Engineer: The surface this binder covers lies on endonuclease III from Chloroflexota, a DNA repair enzyme. The binder is an 86-residue helical miniprotein.

Target: MPPGSSATPQEQAQAVFHRLQHLYGDPPSFPRLDPISELVCTIISQNTNDRLRDQAYKTLRQRFPTWEQVRDAPEDQVVGAIQVAGLGQTKGPHIQSALRRITTERGRLELEFLRGMPVEEAKGWLTAMKGVGPKTAAIVLLFSLDRPAFPVDTHIHRVSRRLGLVPQSTSREKAHQLLEQLMPPETYYPLHLNLIRHGREVCVARKPRCDQCPLRDLCQYYSSITVPQE

Starting binder: DLTLDEFGYLFEQLRNRKSELLGIFAGSDTPVPAELIRILNGDDGDINIDDLEEVEEDMTDAQYEQFKAALEAAQAEARAAARRRR

Here is the predicted structure of the unmutated complex.
Amino acid sequence: MPPGSSATPQEQAQAVFHRLQHLYGDPPSFPRLDPISELVCTIISQNTNDRLRDQAYKTLRQRFPTWEQVRDAPEDQVVGAIQVAGLGQTKGPHIQSALRRITTERGRLELEFLRGMPVEEAKGWLTAMKGVGPKTAAIVLLFSLDRPAFPVDTHIHRVSRRLGLVPQSTSREKAHQLLEQLMPPETYYPLHLNLIRHGREVCVARKPRCDQCPLRDLCQYYSSITVPQE
Amino acid sequence: DLTLDEFGYLFEQLRNRKSELLGIFAGSDTPVPAELIRILNGDDGDINIDDLEEVEEDMTDAQYEQFKAALEAAQAEARAAARRRR
């Protein structure tokens, strides 16, 4: 339980959300991708950074203006287009396999049917594809389909455990579910981006910068390091 | 910092150093970080470069210096691999 607080876990999470929003502002307004484009872009983003992802995605779209063309292209051409983001030999086949599976099951390249599916069923449908894990599925659902799925990366996992929003023993996979129980769906997108930024800039993995952290009075980790232990 | 091309080869180069990386934790009370095990075993679909920061969280200073040296060597190999592709 956070020190000096009688707040519910939901009230603590709301306070965290508002302070991060005050500190970092609203996330940048970027055009959102359609669901197929988001899925492909997110697969490209694995084991890389934002700039390399964006470059590879741009090259892929320039070389193959439609996703049907990507689906049907020789594998080595797709691999070559995205290799600047790394692991093209893995990502290329995963992209093509996903596009082929969607076509086989839907008759065309579309994911709009996921809007009407129960969210946990939609997550399961997406994660059945090779190269699509819980975070990738949640990103597609949240960013491009406005579905209440909260994506968890390593920063969110670390920060949420340190704050005490989820138990210390919580796996990254379980954190998706637990954090969804704490926050209203409308906060998912800005909270996701601001928690990641906070983990990169303040609540870093090694030697967190707690002296610069506006969440100290809400933080189980900080309380544990500033209170004498017997 | 790696260039755009060089970053793409990093996890493959880390796997080429598996014995060295696991050896950092040999004989210590610090368990091998789960993120490192997943990277070294190729189970890295949801893992990105920021997850390497999480690997560092509980390292001793000696382990940290060994890890950073191995990471720098893997980055150098990633740069070389990117140049050969061109």

What is that surface like?

Analyst: One side is largely uncharged, around the target's Asn47, Thr48 and Leu52. The other is basic, with His155, Arg158, Arg161, Arg172, Arg200 and Arg206. All structures and binding effects here are computed, not measured.

Engineer: Can I change the binder's phenylalanine 7 to proline without worrying about losing binding?

Analyst: Yes, predicted binding improves greatly. Phe7, early in helix 1, rests against the target's Thr48, Asn49 and Leu52. Proline keeps Thr48 and Leu52, and its compact ring, well tolerated near a helix's start, may let the binder settle better. Elsewhere, binder Asp46 gains a backbone hydrogen bond to target Lys135. This mutant becomes the working design.

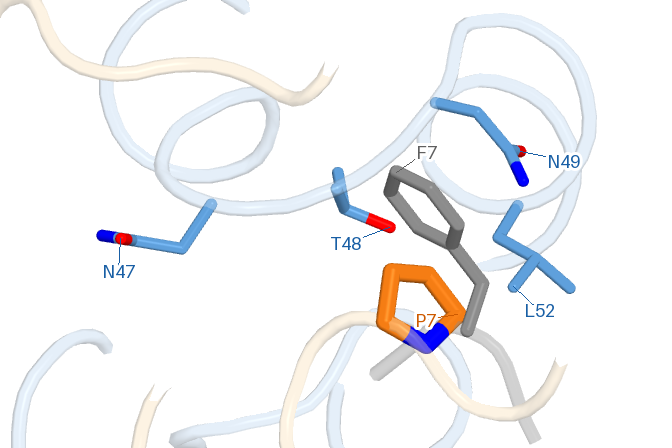
Phenylalanine 7 to proline near target Asn47, Thr48, Asn49 and Leu52, with the old side chain gray, the new orange and target residues blue. Here and below, any dashes link polar atoms that lie close in one sampled model; the text follows the consensus of the predictions, so the two can differ.

Engineer: Would leucine 4 to phenylalanine, glutamate 35 to alanine, asparagine 41 to arginine and glutamate 53 to asparagine together make binding worse or better?

Analyst: Much worse, by prediction. Ala35 gives up a salt bridge to target Arg172, and Asn53 only grazes target Ala205, where glutamate packed. Phe4 adds a backbone hydrogen bond to target Asn49, while position 41 has no lasting contact either way. Removing acids opposite a basic surface may hurt, but no substitution is isolated.

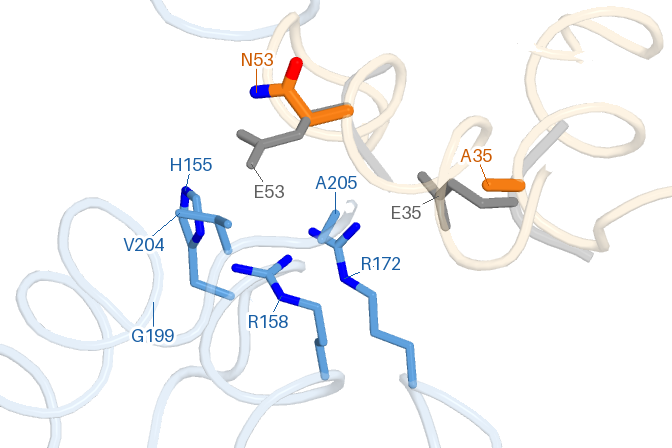
Glutamate 53 to asparagine and glutamate 35 to alanine, with target Arg158, Arg172 and Ala205.

Engineer: Would a mutant with glutamate 35 to threonine, glycine 45 to isoleucine, isoleucine 47 to leucine and aspartate 50 to glutamate bind less well than the working design?

Analyst: No, it is predicted to bind better. Thr35 in helix 2 holds target Arg172 by a hydrogen bond instead of a salt bridge. In the loop, Ile45 trades glycine's backbone hydrogen bonds for packing against target Gly131, and Leu47 retains the backbone pairing with target Asn47. Glu50 preserves aspartate's bonds to target His155 and Arg200. The credit cannot be divided, and all four substitutions enter the working design.

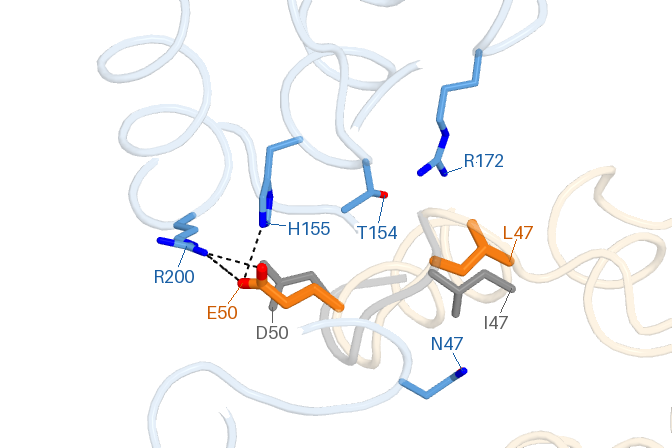
Aspartate 50 to glutamate and isoleucine 47 to leucine, with target Asn47, His155 and Arg200.

Engineer: How does leucine 4 to glutamate compare with the working design?

Analyst: It probably matches it in predicted binding. Leu4, in the N-terminal loop, only brushes the target's Asn49 and Leu52. Glutamate forms a salt bridge with target Arg51, but an ion pair on a mobile end may barely repay the water it displaces. Leucine stays.

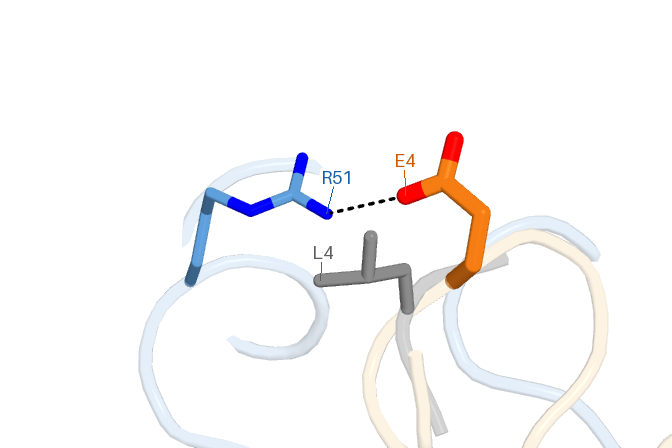
Leucine 4 to glutamate, with target Arg51.

Engineer: Is aspartate 51 to leucine an upgrade?

Analyst: No, it is a large predicted downgrade. The binder's Asp51, in helix 3, forms a salt bridge with target Arg172. Leucine still lies against that arginine but cannot balance its charge, which likely explains the loss.

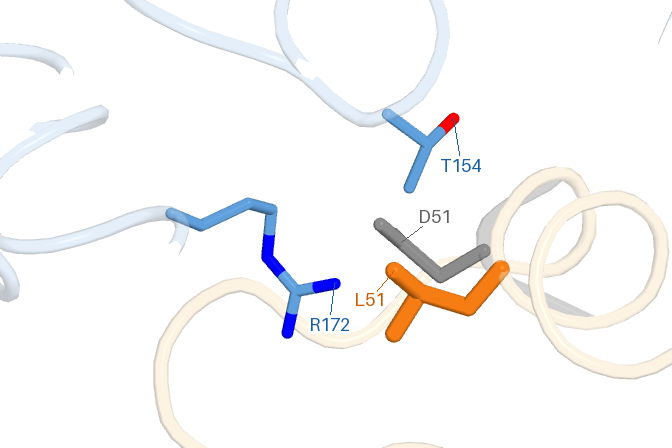
Aspartate 51 to leucine, with target Thr154 and Arg172.

Engineer: Can I swap glutamate 56 to aspartate without losing binding?

Analyst: No, predicted binding drops sharply. Glu56 in helix 3 packs against target Arg206 and makes a backbone hydrogen bond to it. The mutant has no reliable placement on the target, so its contacts are unknown. With charge unchanged, aspartate's shorter reach or weaker preference for helices may be responsible.

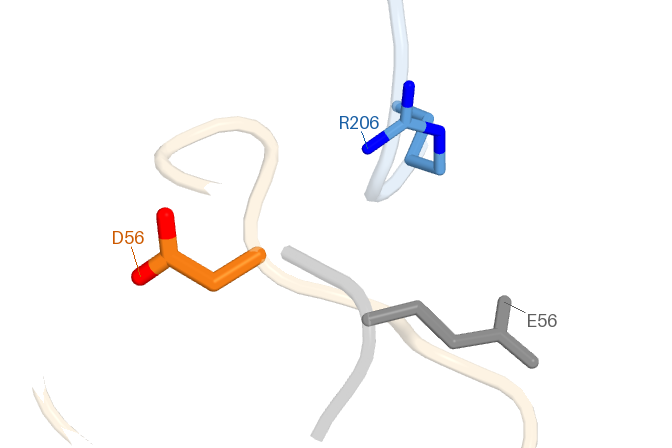
Glutamate 56 to aspartate, overlaid on the earlier design's pose, with target Arg206.

Engineer: Would tyrosine 64 to arginine make binding worse or better?

Analyst: Far worse, in the predictions. Tyr64 in helix 4 lies against target Arg206, a favorable pairing of aromatic ring and cation. Arginine still touches it but brings a like charge, and the binder's Glu56, Met59 and Asp61 each lose a contact with Arg206. Repulsion seems to loosen the whole cluster.

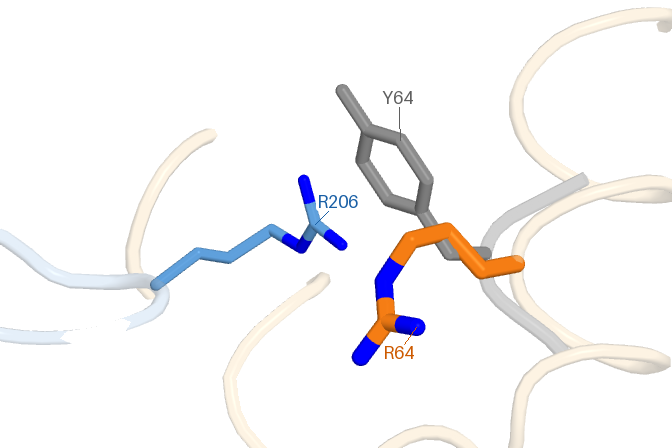
Tyrosine 64 to arginine, with target Arg206.

Engineer: Would the binder's leucine 47 to asparagine mutant bind less well?

Analyst: Yes, it is expected to bind less well. The backbone hydrogen bond to the target's Asn47 survives, so that contact does not explain it. Nearby, binder Ile49 leaves target Asn47 and helix 3 rearranges its contacts. Perhaps a hydrophobic side chain helps shape this loop.

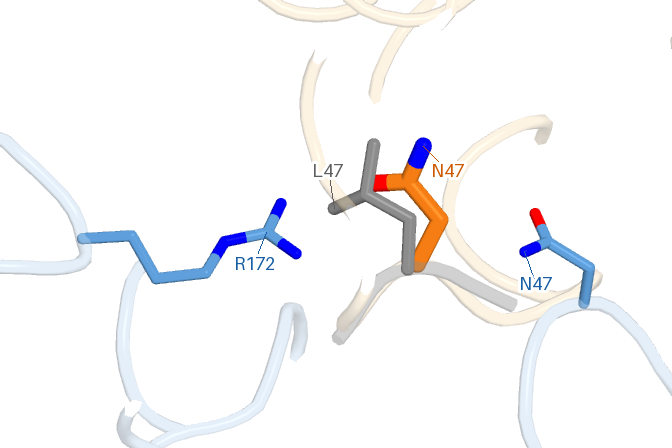
Binder leucine 47 to asparagine, with target Asn47 and Arg172.

Engineer: Evaluate proline 7 to tyrosine, phenylalanine 11 to tyrosine, leucine 47 to serine and glutamate 50 to aspartate together.

Analyst: That mutant is predicted to fall far short of the working design. Tyr7 loses proline's fit against target Thr48 and Leu52. Tyr11 and Ser47 keep their contacts with target Asn47, and Asp50 still holds target His155 and Arg200. A large ring at 7 and a polar residue at 47 are plausible causes, given the single substitutions there, but neither is isolated here.

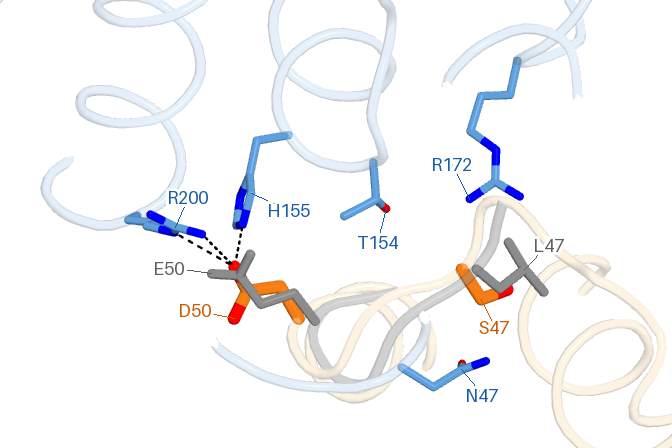
Glutamate 50 to aspartate and leucine 47 to serine, with target Asn47, His155 and Arg200.

Engineer: Is glutamate 53 to aspartate an upgrade?

Analyst: No, it is a sideways move in predicted binding. Glu53 in helix 3 forms a salt bridge with target Arg158, whereas the shorter aspartate rests against target Ala205. That bridge appears dispensable, though the working design keeps glutamate.

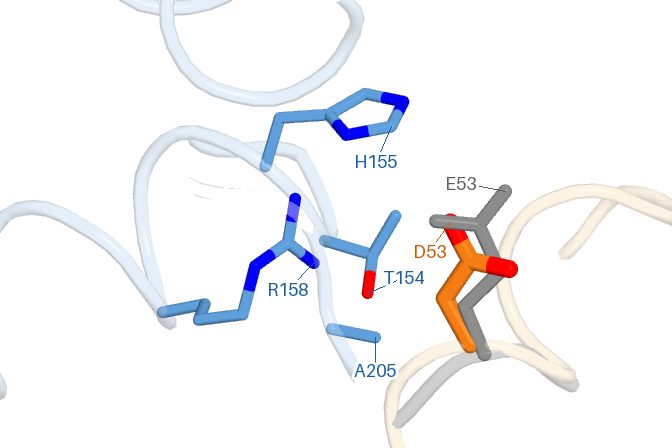
Glutamate 53 to aspartate, with target Arg158 and Ala205.

Engineer: Can I safely combine aspartate 5 to glutamate, asparagine 48 to serine, glutamate 56 to phenylalanine and leucine 71 to phenylalanine?

Analyst: No, predicted binding falls steeply. The binder's positions 5 and 48 make glancing contacts at most, before or after, and 71 makes no stable ones. Phe56 preserves glutamate's contacts with target Arg206. Losing the negative charge there could matter, but the contacts single out no cause.

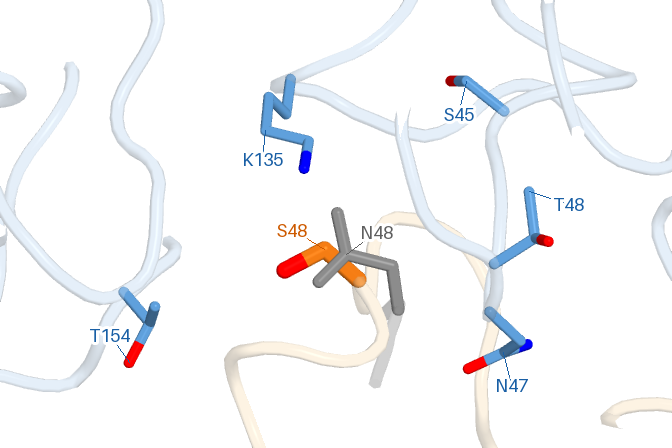
Binder asparagine 48 to serine, with target Asn47, Lys135 and Thr154.

Engineer: Would threonine 35 to alanine make binding worse or better?

Analyst: Worse, as modelled. Threonine's hydroxyl hydrogen bonds to target Arg172, while alanine has no polar group and loses touch with the target. Glutamate also engaged this arginine, so position 35 appears to need an oxygen to offer it.

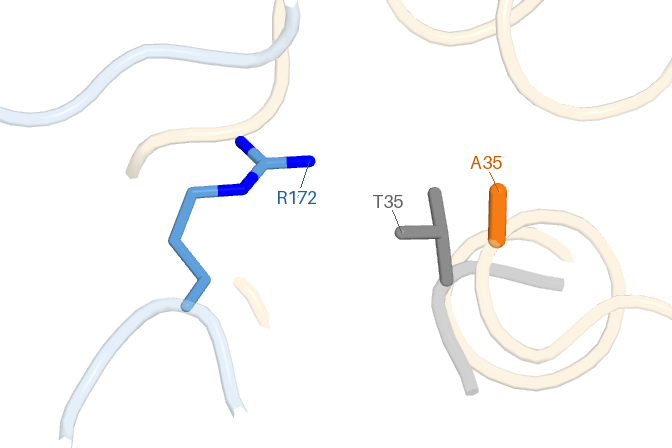
Threonine 35 to alanine, with target Arg172.

Engineer: Would the glutamate 57 to lysine mutant bind less well?

Analyst: No, about as well, by prediction. Glu57 in helix 3 packs against target Arg158 and forms a salt bridge with Arg161. Lysine loses the bridge but lies along the target's Arg158 and Ala205. Even among arginines, charge seems to matter little at this position. Glutamate stays.

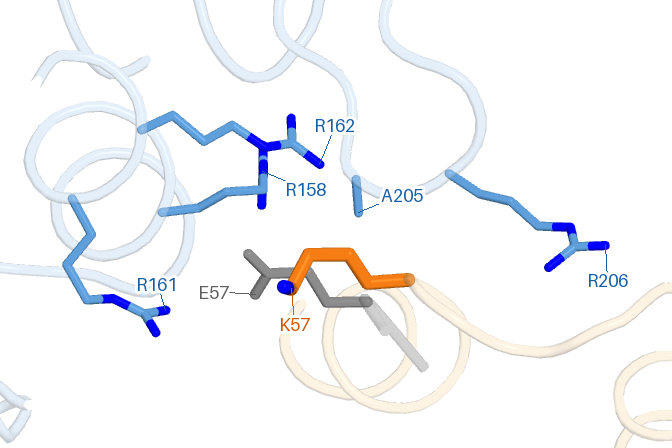
Glutamate 57 to lysine, with target Arg158, Arg161 and Ala205.

Engineer: Evaluate glutamate 50 to arginine, glutamate 53 to lysine, glutamate 54 to methionine and glutamate 57 to aspartate as a set.

Analyst: It is predicted to underperform badly, with no dependable binding arrangement. In the working design, Glu50 engages the target's His155 and Arg200, and Glu54 its Thr154, His157, Arg161 and Arg172. Glu53 and Glu57 add the salt bridges described earlier. Removing three acids from helix 3 while adding two bases probably spoils its match to this positive surface, though individual effects are unknown.

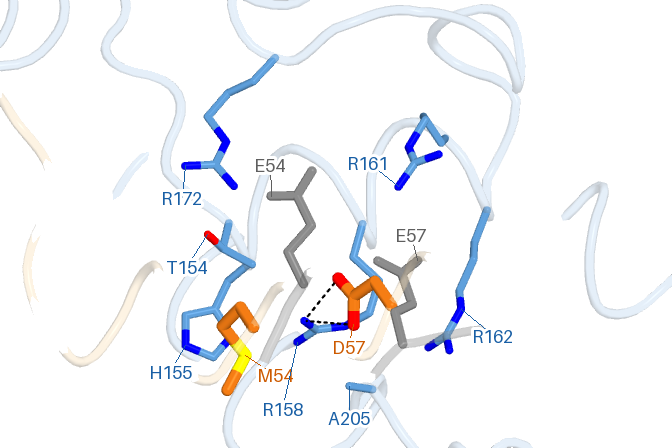
Glutamate 57 to aspartate and glutamate 54 to methionine, with target Arg158, Arg161 and Arg172.

Engineer: Is glutamate 57 to tyrosine an upgrade?

Analyst: No, it is a predicted downgrade. Tyrosine keeps the packing against target Arg158 and adds packing and a hydrogen bond with Arg162. It loses the bridge to Arg161, but lysine does so harmlessly. A rigid ring may fit less well than a flexible chain, though the contacts do not settle it.

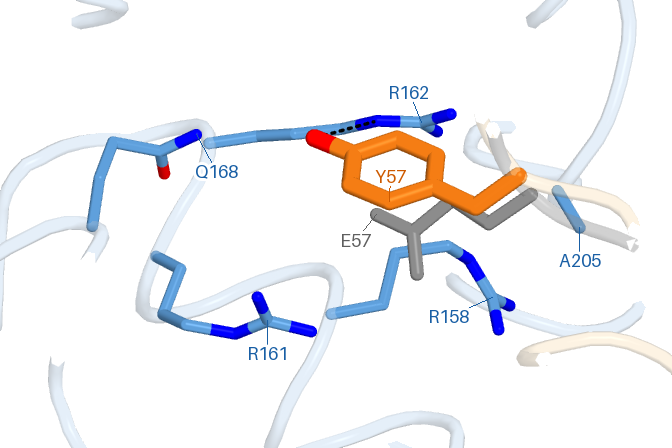
Glutamate 57 to tyrosine, with target Arg158, Arg161 and Arg162.

Engineer: Which design is best overall?

Analyst: The one carrying Pro7, Thr35, Ile45, Leu47 and Glu50. It is predicted to bind far better than the start, with a confidently modelled interface.

Final binder: DLTLDEPGYLFEQLRNRKSELLGIFAGSDTPVPATLIRILNGDDIDLNIEDLEEVEEDMTDAQYEQFKAALEAAQAEARAAARRRR

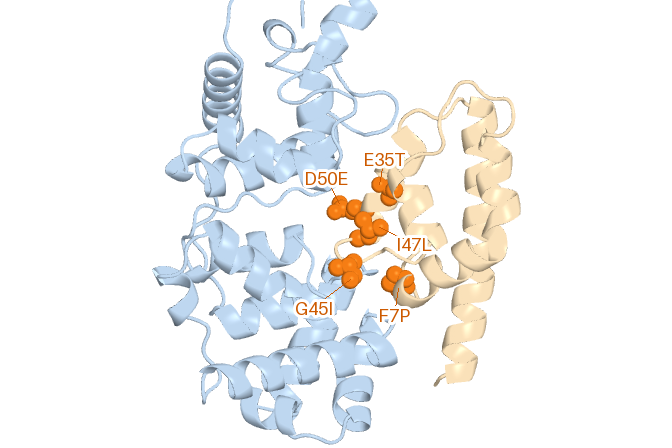
The whole final complex, with the target pale blue, the binder pale orange and side chains that differ from the start as orange spheres.

Engineer: What does this target want from a binder?

Analyst: On the uncharged side, the predictions favor proline at binder position 7 against target Thr48 and Leu52, and a hydrophobic residue at 47, whose backbone pairs with target Asn47. On the basic side, they favor Asp51 and a hydrogen bond acceptor at 35 for target Arg172, with Glu56 and Tyr64 around target Arg206. Acids at 50 and 54 look important too, though neither is changed alone.

Binder positions 4, 53 and 57 tolerate some variation. The predictions argue against large rings at 7 or 57, a polar residue at 47, shortening Glu56, a positive charge at 64, removing polar partners from target Arg172, and stripping several acids from helix 3 at once.